The surface this binder covered on its target, a cofilin-1-like protein from Eupercaria, had two parts: a helical patch of hydrophobic side chains flanked by lysines, and a neighbouring cluster of acidic residues. All structures and outcomes here were computed, and none was measured in an assay.

Target sequence: MTSGVKCTDQVKDICKEMRVVKSDADQQKRIRLVLFKIEDSCIDVSRCVCEEELVKDGKDGFSCFQEMMVEGECCYILYDCHFDTKECRNKEELVFLTWCSDGASIKNKMCYAASKDAIKKCVGSIKHNLEMTEKVDCVNRAMFAEKLGKGIISLEGVSC

Starting 90-residue minibinder: GLSPLEKLERALAEMDPSKASINEAYSLIDQVLAEEFANGEIDAEEVEIYKKMFPILLASHLRNKRRRRKRRRKERRRAYRALGLKPPDN

Predicted starting complex, target first:
Amino acid sequence: MTSGVKCTDQVKDICKEMRVVKSDADQQKRIRLVLFKIEDSCIDVSRCVCEEELVKDGKDGFSCFQEMMVEGECCYILYDCHFDTKECRNKEELVFLTWCSDGASIKNKMCYAASKDAIKKCVGSIKHNLEMTEKVDCVNRAMFAEKLGKGIISLEGVSC
Amino acid sequence: GLSPLEKLERALAEMDPSKASINEAYSLIDQVLAEEFANGEIDAEEVEIYKKMFPILLASHLRNKRRRRKRRRKERRRAYRALGLKPPDN
Repeated sequence: MTSGVKCTDQVKDICKEMRVVKSDADQQKRIRLVLFKIEDSCIDVSRCVCEEELVKDGKDGFSCFQEMMVEGECCYILYDCHFDTKECRNKEELVFLTWCSDGASIKNKMCYAASKDAIKKCVGSIKHNLEMTEKVDCVNRAMFAEKLGKGIISLEGVSC
Repeated sequence: GLSPLEKLERALAEMDPSKASINEAYSLIDQVLAEEFANGEIDAEEVEIYKKMFPILLASHLRNKRRRRKRRRKERRRAYRALGLKPPDN
């Protein structure tokens, strides 16, 4: 903590929205992924992807998540991850990822590492806090599922 | 001339996890932080934060480099066996 970087109001509002699942709301407008970037000493929303957009683009939450981890860049990702275990179907859990590509500048890596606590305060207490530097650690669903926990049999409707 | 930051980035990309290379990386980070502070890009508090963060970043970088080398060696051995050849030991 302590870089002096602050979250914008939009970041705060989106994090609050994603923490609350509204069963009676339009599920096509449900936010599935948010990409955060640091710009001008502020953490701000760079991209927000809803269920409708995933369907339109022929993608699921995991494939979109993989695309957000761009080589040479740093970002934060908040991902509403949907999966099944043998015991429980239709689980939905938030995953917070700090992505600092190994190829990103040293200054950027340090900035994102130092600013992480500011965004985590907005995200709140969630089960899954991950840090990645290479896409090989989540190249397929099985590898990513292992980071979330034991017993996951499908991720985003695709068998692991 | 390369800036200290550019020198650090090149050194990390080429780095073998030897003790001499690690000491060079720490020396370069001191130069980068001094330059960024002198340019007004970071303040004294940020210098201290970055000094605490760099060992963590360096350790992560070296782990990733070792894993990539191990993975490439494994992939190369698999390819040699698929062709019916004896893989190299390195």

At the start, binder L8, E9 and L12 on helix 1 gathered around target S105 and I106. Binder I29 on helix 2 and Y50, F54 and L57 on helix 3 surrounded target M110. Farther along helix 3, R67, R68 and R71 faced the target's acidic D102, E134 and D137. Each round changed the incumbent, meaning the best design up to that point.

Round 1 tried E46D, and the variant was predicted to lose affinity. Binder E46, on helix 3, had only grazed target S3. With the shorter aspartate, the binder could not be placed reliably on the target, a result that so faint a contact did not explain.

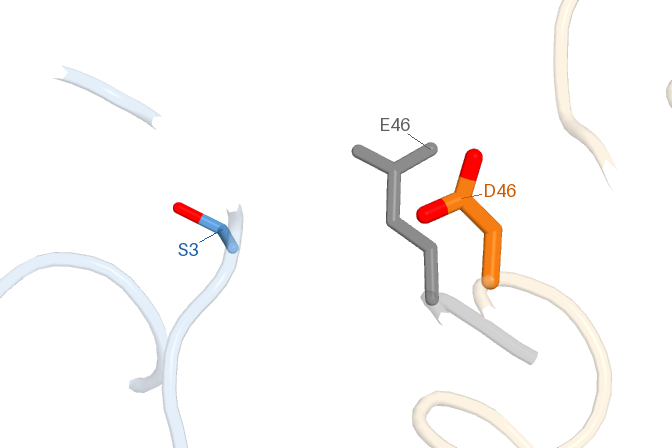
E46D beside target S3, with the old side chain in gray, the new one in orange and the target in blue. Dashes in these pictures mark polar contacts in a single prediction; only those that persist from model to model count as bonds in the text.

With N64E in round 2, the modelled binder held the target less firmly. The helix 3 asparagine had hydrogen-bonded to target T133, and the variant had no dependable pose. A new negative charge was probably unwelcome so near the target's acidic cluster.

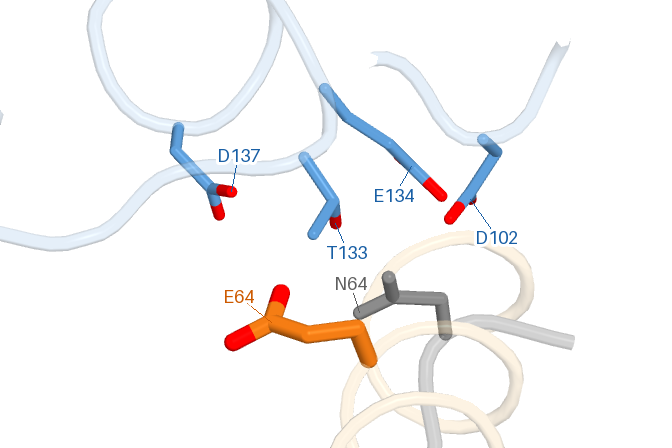
N64E with target D102, T133, E134 and D137.

Round 3 tested I29M, which the model suggested left affinity lower than before. Binder I29 had rested against target M110. Methionine is also hydrophobic but is unbranched and more flexible, so it may have fitted less snugly, though its contacts could not be established.

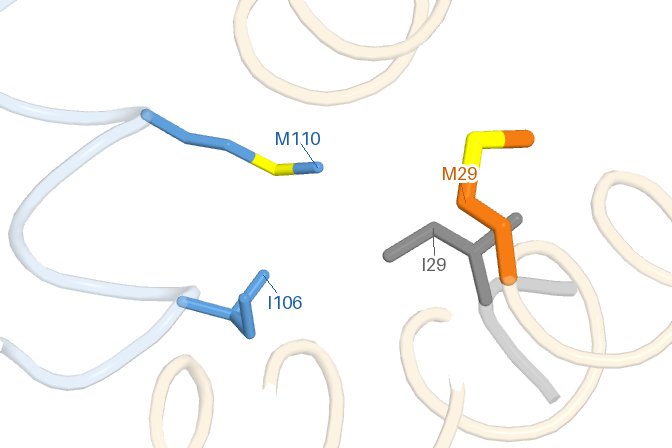
I29M laid onto the earlier design's pose, with target I106 and M110.

With L57K introduced in round 4, predicted affinity fell. Binder L57 had lain against target K109 and M110. No trustworthy pose emerged, but a lysine there would plausibly both spoil a hydrophobic contact and repel the target's lysine.

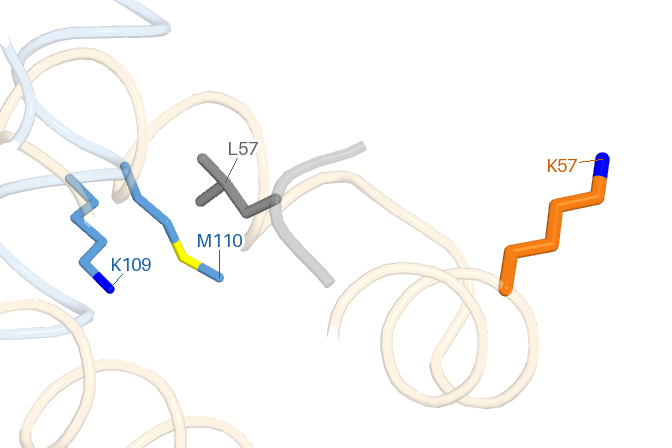
L57K overlaid on the earlier pose, with target K109 and M110.

Round 5 combined E36K and N64Q, and this variant was expected to lose affinity. Binder E36, on helix 2, had formed a salt bridge with target K107, which lysine cannot do, while glutamine lengthened the side chain that had bonded to target T133. The new arrangement was uncertain, and either replacement could have been responsible.

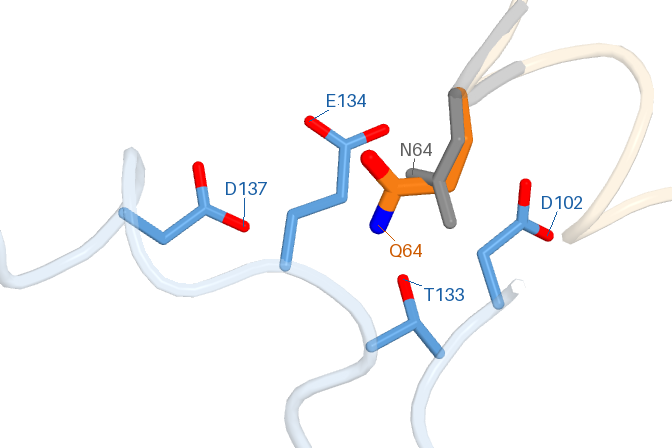
N64Q overlaid on the earlier pose, with target D102, T133, E134 and D137.

With Y50N in round 6, the binder was predicted to hold the target more firmly. The tyrosine had leaned on target M110. Asparagine kept that contact and also met target M1, hydrogen-bonding to its backbone. Binder E36 traded its salt bridge with target K107 for packing and a backbone hydrogen bond at target M1, and binder E9 gained packing against target I106. The smaller polar side chain may have made room for the target's N-terminus. The Y50N design became the incumbent.

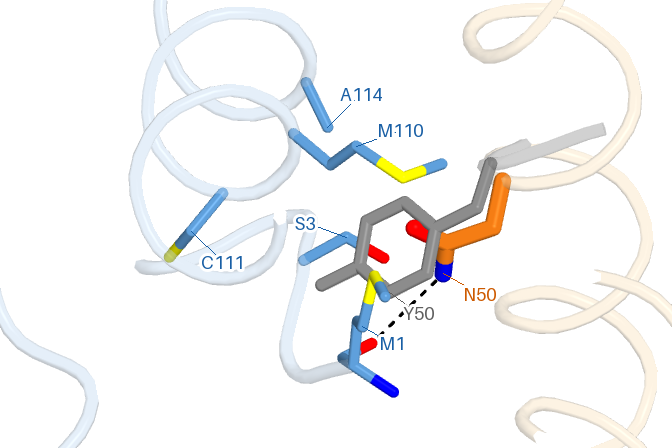
Y50N with target M1, S3, M110, C111 and A114.

Round 7 brought R71L, and the model put affinity below the incumbent's. Binder R71 had paired with target E134 and rested on target V136. Leucine could offer hydrophobic contact but no charge, so the missing salt bridge was a likely cause, although the variant's pose was unresolved.

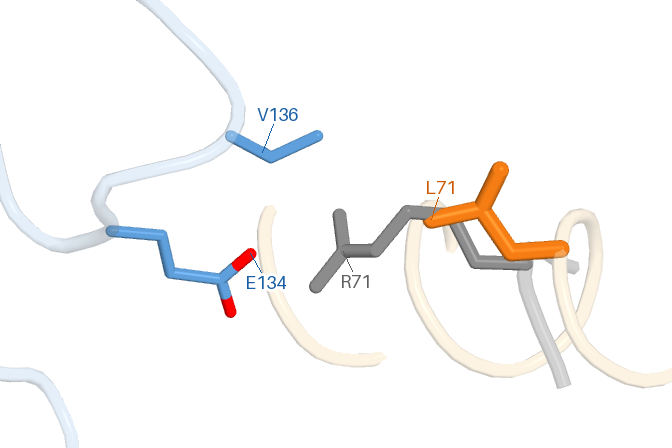
R71L with target E134 and V136.

When E9K and E46R went in together in round 8, computed affinity fell sharply. In the incumbent, binder E9 touched target S105 and I106 and hydrogen-bonded to the latter's backbone, while binder E46 bonded to the backbone of target S3. Glutamate can accept hydrogen bonds from backbone amides, whereas lysine and arginine side chains are donors. Either charge reversal could have hurt, and there was no reliable pose to inspect.

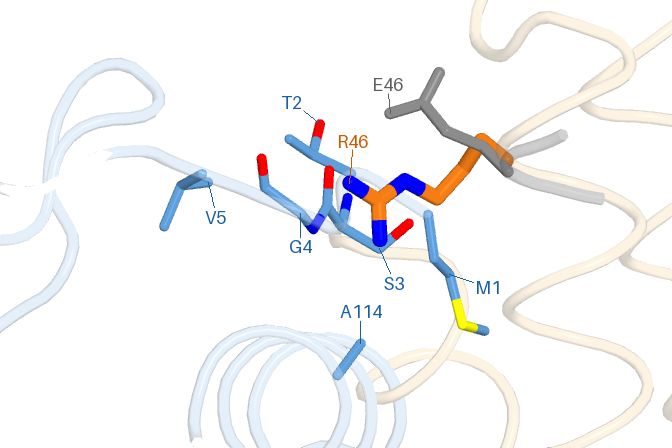
E46R overlaid on the earlier pose, with target M1 through V5 and A114.

Round 9 paired I29M with H61K, and the variant was predicted to gain a great deal of affinity. Binder position 29 touched target M1 both before and after. On helix 3, H61 had only brushed target D102 and K109, but lysine formed a salt bridge with D102 and a hydrogen bond to its backbone, despite sitting near the like charge of K109.

Those bonds made H61K the tempting explanation, especially given round 3. However, that test of I29M predated Y50N, and H61K was never tried alone, so the credit stayed with the pair. Both joined Y50N in the new incumbent.

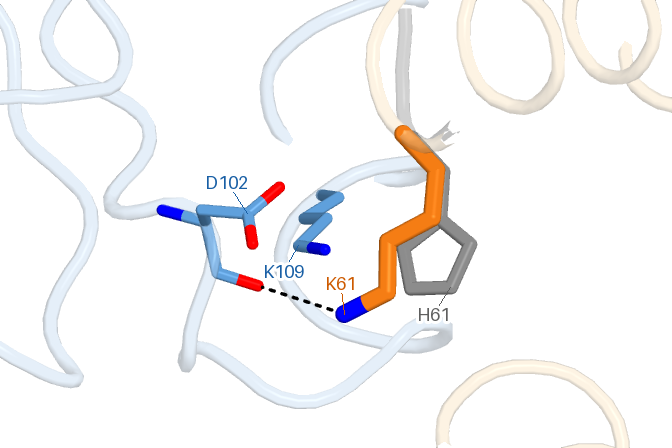
H61K with target D102 and K109.

With I49Y in round 10, the modelled binder held the target far less firmly. In the incumbent, I49 on helix 3 sat against target S3. The much larger tyrosine may have crowded the target's N-terminal segment, but the complex was too uncertain to confirm this.

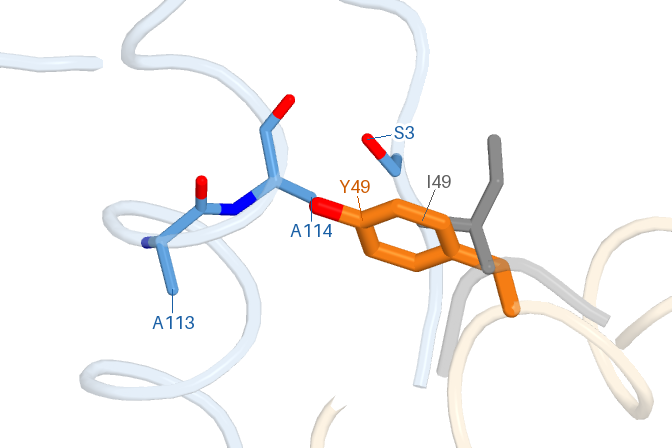
I49Y with target S3, A113 and A114.

Round 11 tried E9F with L57T, which the model suggested left affinity much lower. Phenylalanine could not reproduce the glutamate's hydrogen bond to the backbone of target I106, and threonine put a smaller, polar group where leucine had met target K109 and M110. No convincing pose was found, and the two effects could not be separated.

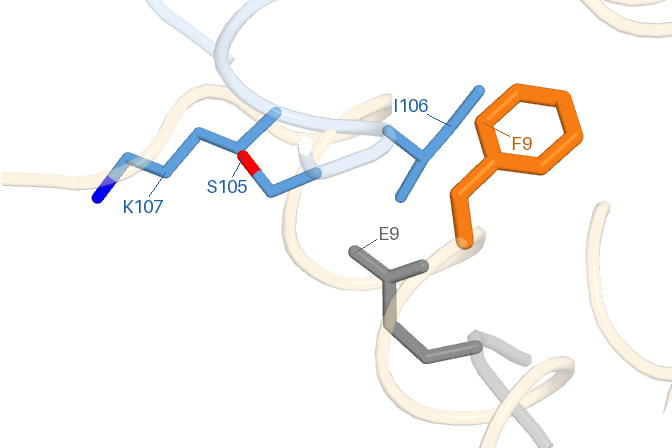
E9F overlaid on the earlier pose, with target S105, I106 and K107.

With L12Y introduced in round 12, predicted affinity dropped. Tyrosine kept the leucine's contact with target I106 and added one with target K109. Elsewhere, binder F54 lost touch with target I106, and binder K61 lost its hydrogen bond to the backbone of target D102, though it also escaped the nearby charge of target K109. The bulky ring seemed to disturb the surrounding fit more than it helped.

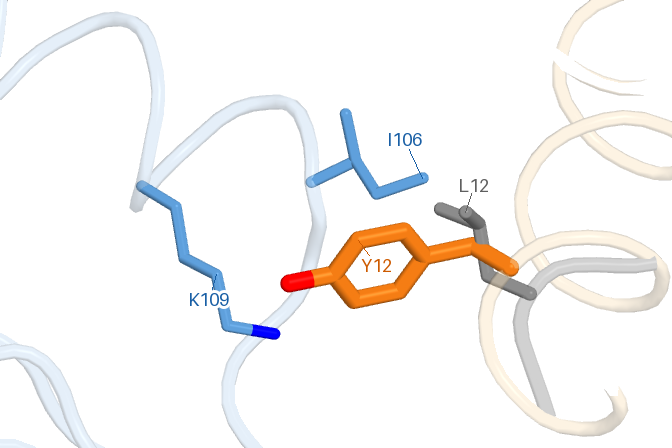
L12Y with target I106 and K109.

The R67Q variant of round 13 was expected to lose a great deal of affinity. Binder R67 had formed salt bridges with both target E134 and D137, whereas the neutral glutamine made no lasting contact. Binder K61 also lost its backbone hydrogen bond at target D102. New packing between binder N50 and target M1 apparently could not make up for the weakened charge network.

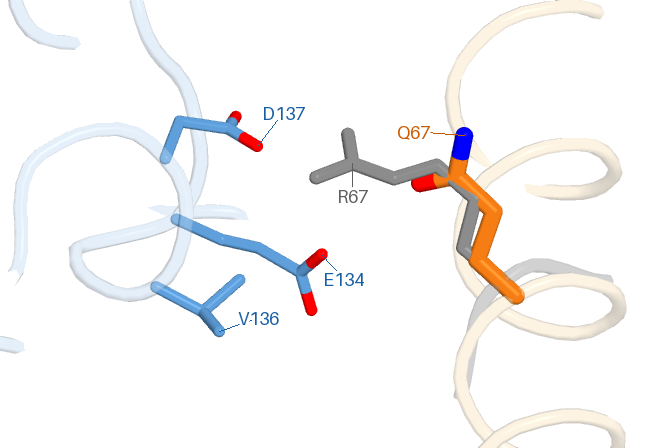
R67Q with target E134, V136 and D137.

With R67W in round 14, the binder was predicted to hold the target far less firmly. Tryptophan had no charge to offer target E134 and D137, and the variant could not be positioned with confidence. Since neither a polar amide nor a large ring could stand in for arginine, the positive charge probably mattered most.

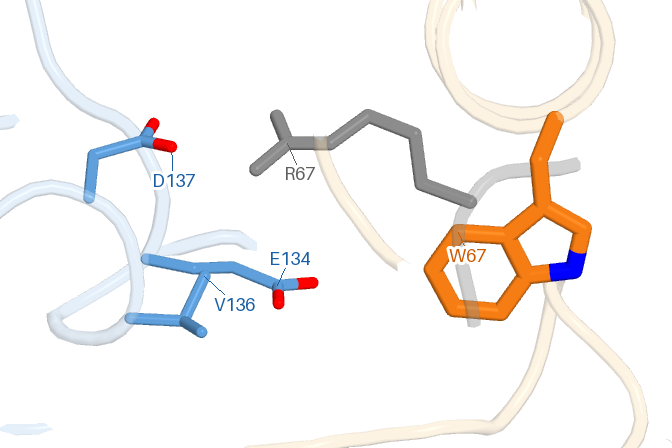
R67W with target E134, V136 and D137.

Round 15 combined L8R and E9F, and the model put affinity far below the incumbent's. Both binder residues had lain against target I106. The replacements brought a positive charge toward a hydrophobic spot flanked by lysines and removed the glutamate's hydrogen-bonding group. Either was a plausible liability, but the new contacts remained unknown.

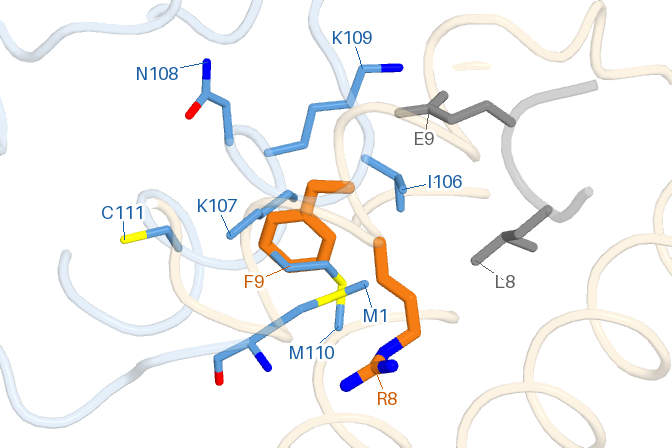
L8R and E9F overlaid on the earlier pose, with target M1 and I106 through C111.

With L57V introduced in round 16, computed affinity rose. Valine kept the leucine's contacts with target K109 and M110 and added target I106. A compact side chain that stayed hydrophobic, unlike the lysine and threonine tried earlier, may have let helix 3 settle more closely onto the patch. This replacement was kept.

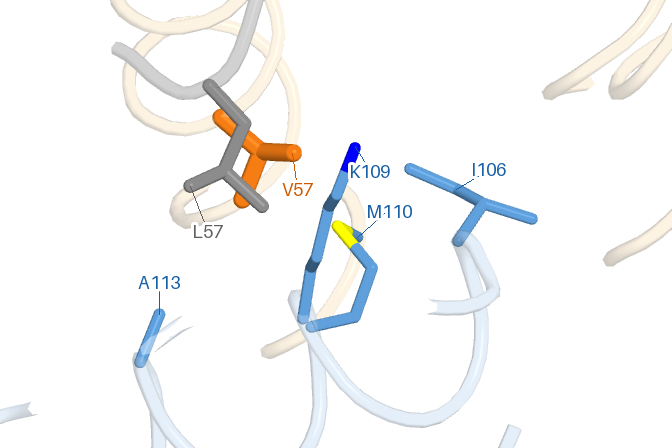
L57V with target I106, K109, M110 and A113.

The best design overall therefore carried I29M, Y50N, L57V and H61K. It was predicted to bind far better than the starting design, and its interface was modelled with confidence.

Final sequence: GLSPLEKLERALAEMDPSKASINEAYSLMDQVLAEEFANGEIDAEEVEINKKMFPIVLASKLRNKRRRRKRRRKERRRAYRALGLKPPDN

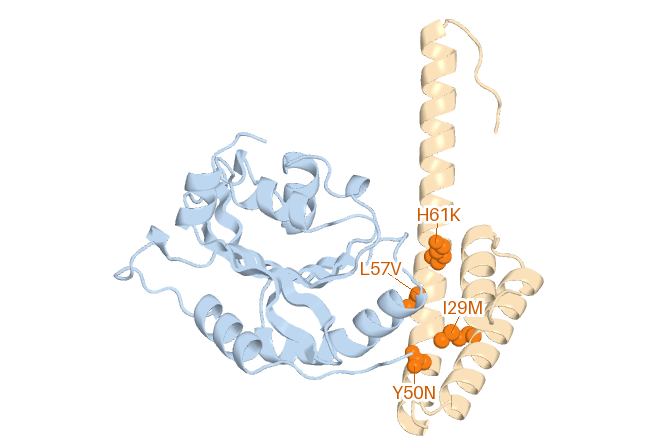
The whole final complex, with the target in pale blue, the binder in pale orange and the side chains that differ from the start as orange spheres.

On this target, the predictions favored a close hydrophobic fit around target I106 and M110, supplied by binder L8, L12, M29, F54 and V57. Beside them, binder M53 covered target A113 and A114, and binder I49 met target S3. Smaller side chains did well at two binder positions, with valine preferred at 57 and asparagine at 50. Glutamate at binder position 9 provided a hydrogen bond to the backbone of target I106, and every variant lacking it fared much worse, although each also carried a second replacement.

Opposite target D102, E134 and D137, the predictions favored long, positively charged side chains along helix 3, namely K61, R67, R68 and R71, with a neutral, hydrogen-bonding N64 among them. They argued against removing the binder's charge at 67 or 71, adding an acid at 64, putting lysine at 57, shortening the glutamate at 46, or enlarging 12 or 49 to tyrosine.